# A minibinder against UPF0591 membrane protein C15E1.02c

The target, from *Schizosaccharomyces*: MPSYTHMPYVRPSAILLGIAFDHAASFLVYGPLMGDIWKRAMSTAPHVEYDAGSKTKKVATTYVSNFLSTAVQSYSIAALLQLTGTVTLKGAFFVGLYVFGASGLPDVVDYMFTESRGTPYILVKTISSLVKSVGLSVALIGYGVRRI

The starting binder, 94 residues long: DVEPVRVKLSLHIAETIFMLAVLRLEREELDEELEEAEEELEEEGVDPEERREVRKFLTDEKEDVDDLYVVVVVVKLFDFFDIVDFFKEALEDD

Structure prediction before any mutation:
Amino acid sequence: MPSYTHMPYVRPSAILLGIAFDHAASFLVYGPLMGDIWKRAMSTAPHVEYDAGSKTKKVATTYVSNFLSTAVQSYSIAALLQLTGTVTLKGAFFVGLYVFGASGLPDVVDYMFTESRGTPYILVKTISSLVKSVGLSVALIGYGVRRI
Amino acid sequence: DVEPVRVKLSLHIAETIFMLAVLRLEREELDEELEEAEEELEEEGVDPEERREVRKFLTDEKEDVDDLYVVVVVVKLFDFFDIVDFFKEALEDD
């Protein structure tokens, strides 16, 4: 019986799985899978130089914001899996595709036409977004959502 | 410059401790829930087969938390070594 509450309970461990998955996915995408492509994308892009104190603040801000946003993303996907009554890996795959279409793909279009990013940048971002939405949805079904 | 790397390492350690603490707490809650459920089902005279199913469900959830605990340790250990390697390279390039 699917839940009709708009904020279902999600086990804290399922949220932490999302954070661990985000780290593993980023390691794979920006390392062996597309690291060389990413380096080319960054070598031709403008970069911002900061004061040493600004660099420290930037690193701290980036770390904390990534942690919080990943936690929110994990909860959101887990909640969607529960609200849709998804219990299979195939269903989780499609939920992840819908999340990509709702958010990731519009961001890619923005990179392409508004920010005028190069093709290597767009390719890496598209694959990263797809892996993090679809892969996370599948991982959550395999672990925590079916027991929430 | 080593200050940004030191801050990143400190945040990484804090995040790791927090994540492992949360997993430990969930494991303890599942242990307590299992004990309470066994006592209540025994007092109510619930069928042994229904009691076995409840025990298996909670035991499976506890095992999943234990498995994730190991996964978190491994993932954060690799991240720690990546940060250390980056720190060493920054020092050698200076």

The site was largely helical. One stretch of the target presented Ser13, Leu16, Leu17, His23 and Phe27, and another Thr56, Ala60, Tyr63 and Phe67. The target's Tyr143 and loop residues Arg11, Arg146 and Arg147 also contributed. The binder met this surface with two helices.

All structures and outcomes here were computed, and none was measured in an experiment. Each design was made from the running best and compared with it. Residues belong to the binder unless identified as the target's.

## Along the target's helices

The first design combined Glu15Ile and Asp79Ser. On helix 1, Glu15 had hydrogen-bonded to target Tyr63 and lain against that ring and target Phe67. On helix 2, Asp79 had touched target His23. The pair ranked worse than the start. Ile15 kept the aromatic contacts without the hydrogen bond, while Ser79 bonded to target His23 and His12 to target Tyr63. Losing the Glu15 carboxylate may have outweighed these gains, though neither swap was tested alone.

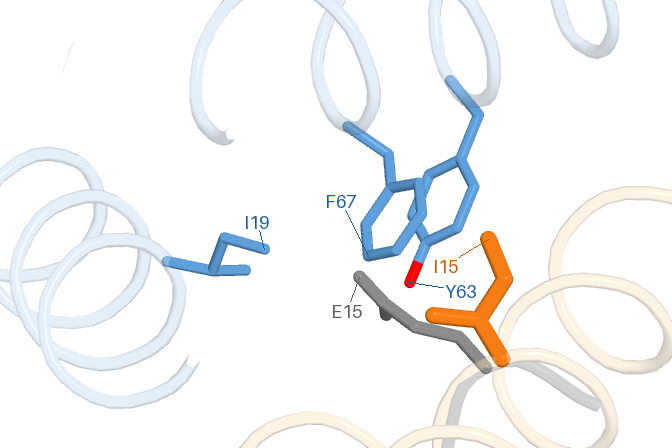
Glu15Ile near target Tyr63 and Phe67, with the old side chain gray, the new one orange and target residues blue. Each close-up shows one of several predicted models, with close polar atoms joined by dashes; the description keeps to bonds found in a majority of the models.

Pro4Leu and Glu26Asp altered opposite ends of helix 1. Pro4 had rested on target Lys55 and Thr56, while Glu26 had formed a salt bridge with target Arg11 and hydrogen bonds with target Ser13. This design ranked far worse, and its placement on the target was uncertain. Replacing the rigid proline, shortening the acid, or both could have been responsible.

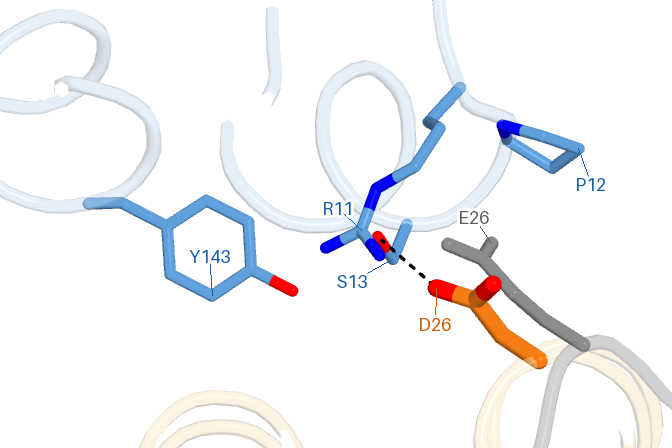
Glu26Asp with target Arg11, Pro12, Ser13 and Tyr143.

Next came Glu3Phe and Leu23Gly, where Glu3 had touched target Thr56 and Leu23 had sat against target Ser13 and Leu16. The result ranked far worse, again without a reliable binding arrangement. Glycine removes a packing side chain and tends to loosen helices, a plausible cause, although Phe3 may have contributed.

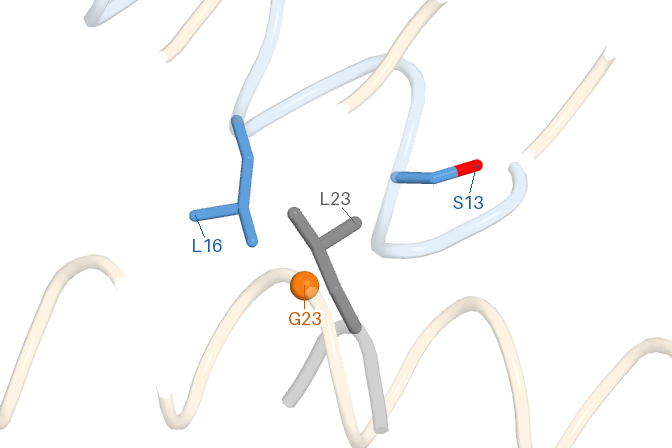
Leu23Gly, overlaid on the earlier design's pose, beside target Ser13 and Leu16.

## Around target His23 and Phe27

Asp67Arg and Asp82Asn replaced acids on helix 2. Asp67 had made no lasting contact, and Asp82 had only grazed target Phe27. The design ranked better and became the running best. Asn82 settled against that ring and Glu15 gained a hydrogen bond to target His23, while Arg67 found no steady partner. A neutral amide may suit an aromatic surface better than a carboxylate does, but the change in overall charge could also have mattered.

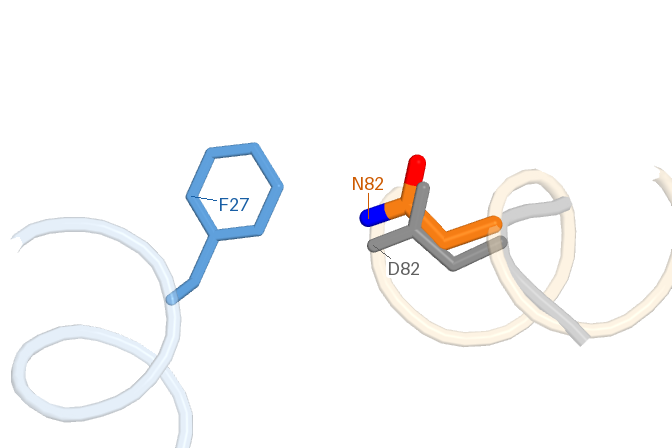
Asp82Asn beside target Phe27.

Lys76His changed a helix 2 lysine that had hydrogen-bonded to target His23 and Tyr63. It ranked better and was carried forward. His76 lay against target His23, and His12 now met target Tyr63 through both packing and a hydrogen bond. The compact ring probably fitted here better than the long, charged lysine, leaving the tyrosine to another partner.

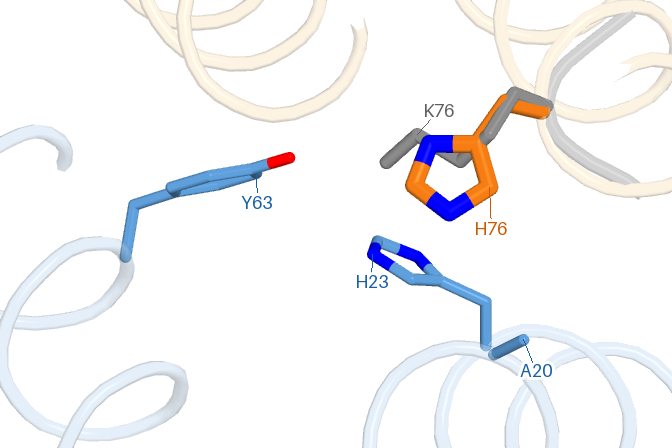
Lys76His among target Ala20, His23 and Tyr63.

Ala21Glu, at a helix 1 position with no steady target contact, was paired with Asn82Ser, at the residue resting on target Phe27. The ranking hardly moved, so neither was kept. Ser82 still touched the ring, suggesting that either small, neutral side chain could serve there.

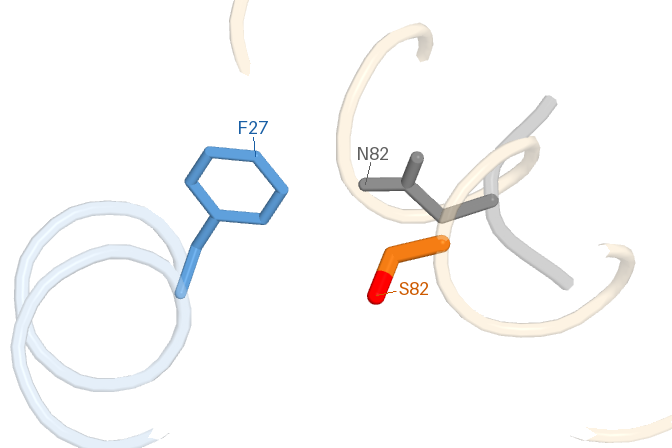
Asn82Ser next to target Phe27.

## Around target Ser13 and the arginine loops

Glu61Ala removed a helix 2 acid that had formed a salt bridge with target Arg147, at a position also linked to target Arg11 by a backbone hydrogen bond. This design ranked about the same and was set aside. Ala61 merely brushed those arginines. Salt bridges can add little when water competes for the charges, which may explain why this one was dispensable.

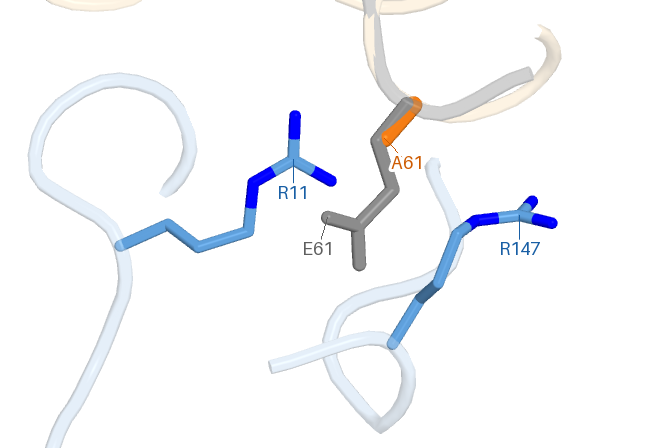
Glu61Ala with target Arg11 and Arg147.

Leu23Tyr put a larger, aromatic side chain where leucine had nestled against target Ser13 and Leu16. It ranked far worse. Tyr23 held no steady contact, Glu61 lost its hold on target Arg11, and Val72, Val75 and His76 came against target Ala20. Such scattered changes suggest that the ring did not fit the leucine's space and shifted the binder.

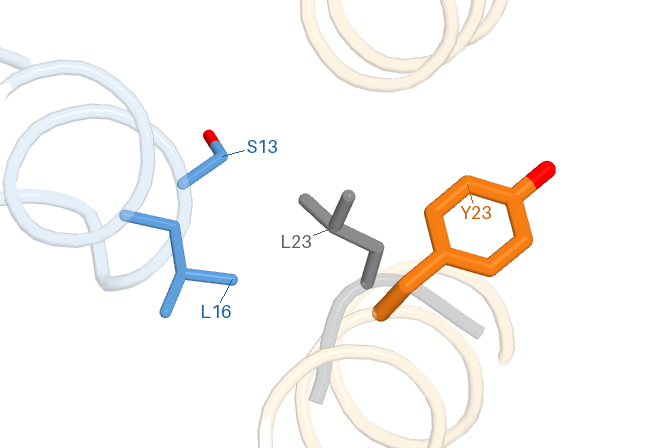
Leu23Tyr beside target Ser13 and Leu16.

Leu11Val and Leu68Ile altered a leucine on each helix. Leu11 had covered target Ala60, Tyr63 and Val64, and Leu68 had met target Ser13, Leu17 and Tyr143. The design ranked level with the running best, which stayed in place. Val11 reached only target Tyr63, whereas Ile68 kept its neighbours and added target Val145. A loss and a gain may have cancelled, or both swaps may have been mild.

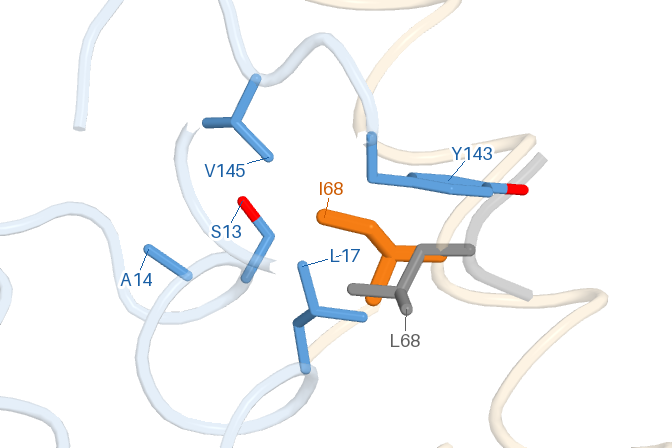
Leu68Ile among target Ser13, Leu17, Tyr143 and Val145.

Glu26Asp was then tried alone, shortening the acid that had linked target Arg11 and Ser13. The swap ranked worse. Asp26 preserved the salt bridge but lost the hydrogen bonds to the serine's backbone and side chain. Since the charge was unchanged, glutamate's extra reach was probably what mattered.

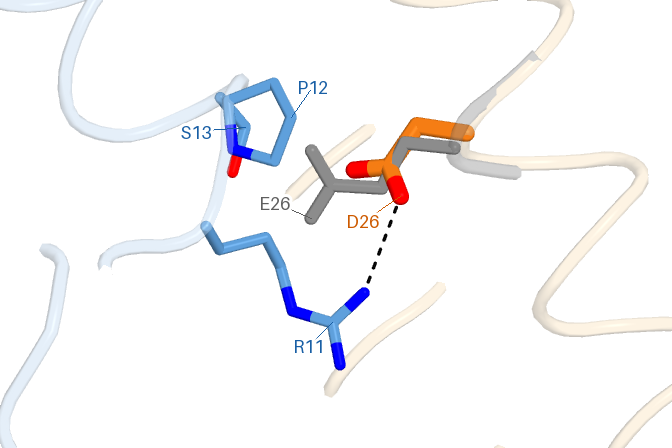
Glu26Asp facing target Arg11, Pro12 and Ser13.

Leu58Tyr and Leu68Val both fell on helix 2. Leu58 had lacked a regular target partner, while Leu68 had lain against target Ser13, Leu17 and Tyr143. Together they ranked better, giving a new running best. Val68 kept those contacts, and Tyr58 had no steady ones. Salt bridges appeared between Glu61 and target Arg11 and between Asp64 and target Arg146. The smaller valine may have let the helix settle nearer the loops, though an indirect effect of Tyr58 was also possible.

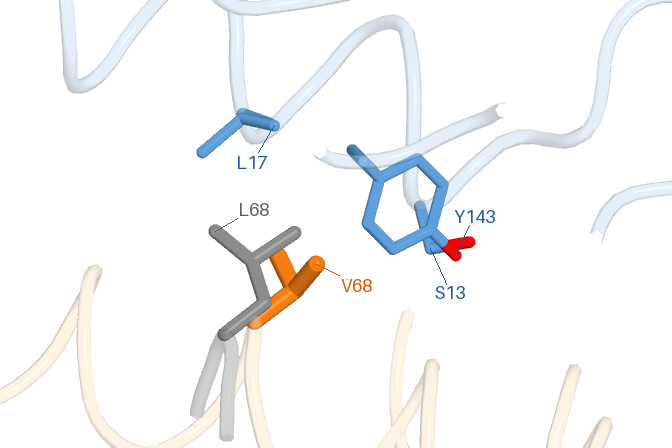
Leu68Val against target Ser13, Leu17 and Tyr143.

## Across both binder helices

Glu61Ala returned alongside Asp79Ile. In the running best, Glu61 had paired with target Arg11 and Asp79 had hydrogen-bonded to target His23. The ranking was essentially unchanged, and both swaps were dropped. Ala61 scarcely reached the arginine, and Ile79 leaned on target Phe27. Neither acid seemed essential, although the new nonpolar contact may have offset a loss.

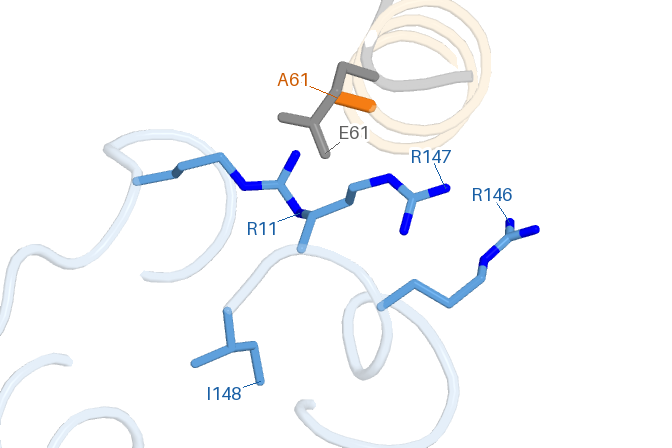
Glu61Ala near target Arg11, Arg146 and Arg147.

In the design with Lys8Gln and Val54Thr, the helix 1 lysine had lain along target Tyr63 and the helix 2 valine had made no consistent contact. It ranked about even and was not adopted. Gln8 touched the same tyrosine, and Thr54 remained without a partner. Position 8 probably contributed through packing more than charge.

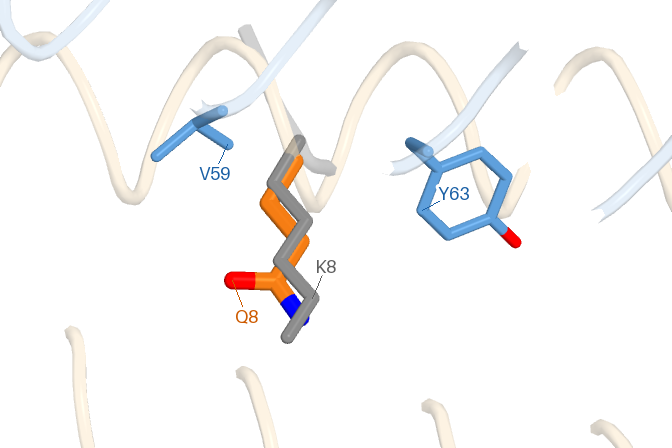
Lys8Gln beside target Val59 and Tyr63.

Ile83Leu changed the branching of a helix 2 residue with no steady hold on the target. It ranked neither better nor worse, leaving the running best intact. Leu83 gained no contacts, as might be expected of a conservative swap outside the interface.

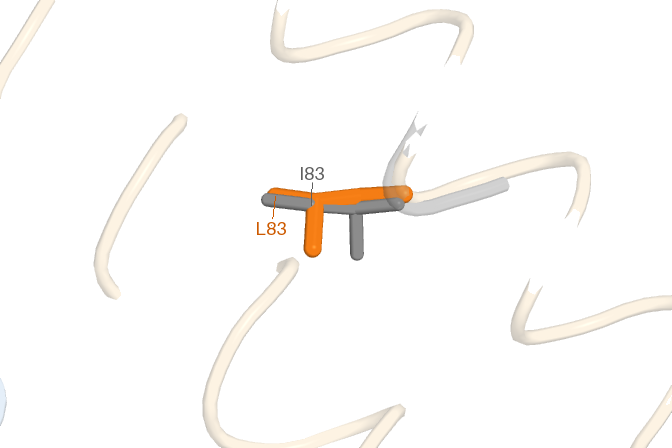
Ile83Leu, with no target residue near enough to draw.

Val72Tyr and Asn82Phe added aromatic rings to helix 2. Val72 had skimmed target Leu16 and Ala20, and Asn82 had rested on target Phe27. The combination ranked far worse. Tyr72 pressed against target Leu16 and Ile19, and Phe82 stayed on target Phe27. On helix 1, however, Glu15, Phe18 and Met19 lost their packing against target Tyr63, Phe67 and Ile19, respectively. The added bulk may have wedged that helix away, though neither swap could be blamed alone.

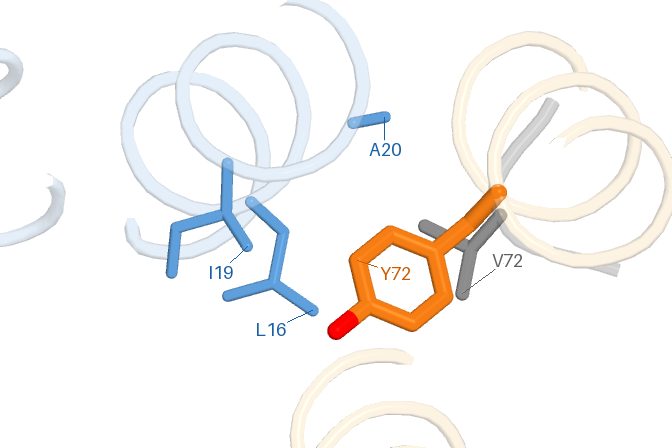
Val72Tyr among target Leu16, Ile19 and Ala20.

## The whole interface

The best design overall carried Leu58Tyr, Asp67Arg, Leu68Val, Lys76His and Asp82Asn. It ranked far better than the start, and its interface was predicted with confidence.

Its sequence: DVEPVRVKLSLHIAETIFMLAVLRLEREELDEELEEAEEELEEEGVDPEERREVRKFYTDEKEDVDRVYVVVVVVHLFDFFNIVDFFKEALEDD

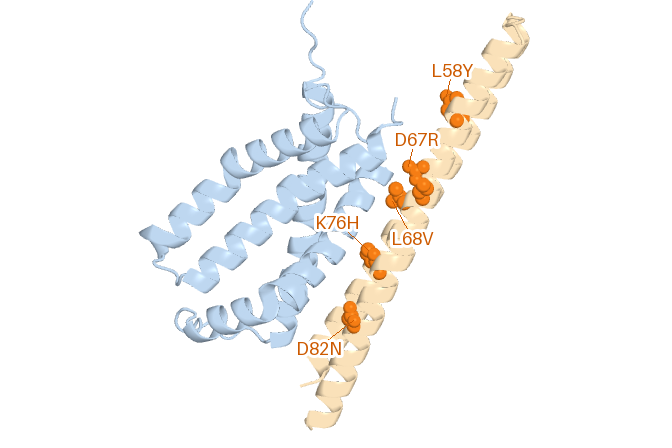
The final complex, with the target pale blue, the binder pale orange and side chains that differ from the start as orange spheres.

The predictions favored a helix 1 that laid Leu11, Phe18, Met19, Val22 and Leu23 across the target surface formed by Leu16, Tyr63 and Phe67. Position 23 did best with a medium-sized aliphatic side chain. Glutamate was preferred at 26, where it reached target Arg11 and Ser13, and probably at 15, where it bonded to target His23 and Tyr63.

On helix 2, the predictions favored a compact hydrophobic residue at 68, histidine at 76 against target His23, and probably a small neutral residue at 82 against target Phe27. Asp64 paired with the target's arginines but was never varied, while the acid at 61 was dispensable. The changes to avoid were a shorter acid at 26 and tyrosine at 23. With less certainty, because they came in pairs, the same held for Leu23Gly with Glu3Phe, Glu15Ile with Asp79Ser, and bulky rings at 72 and 82.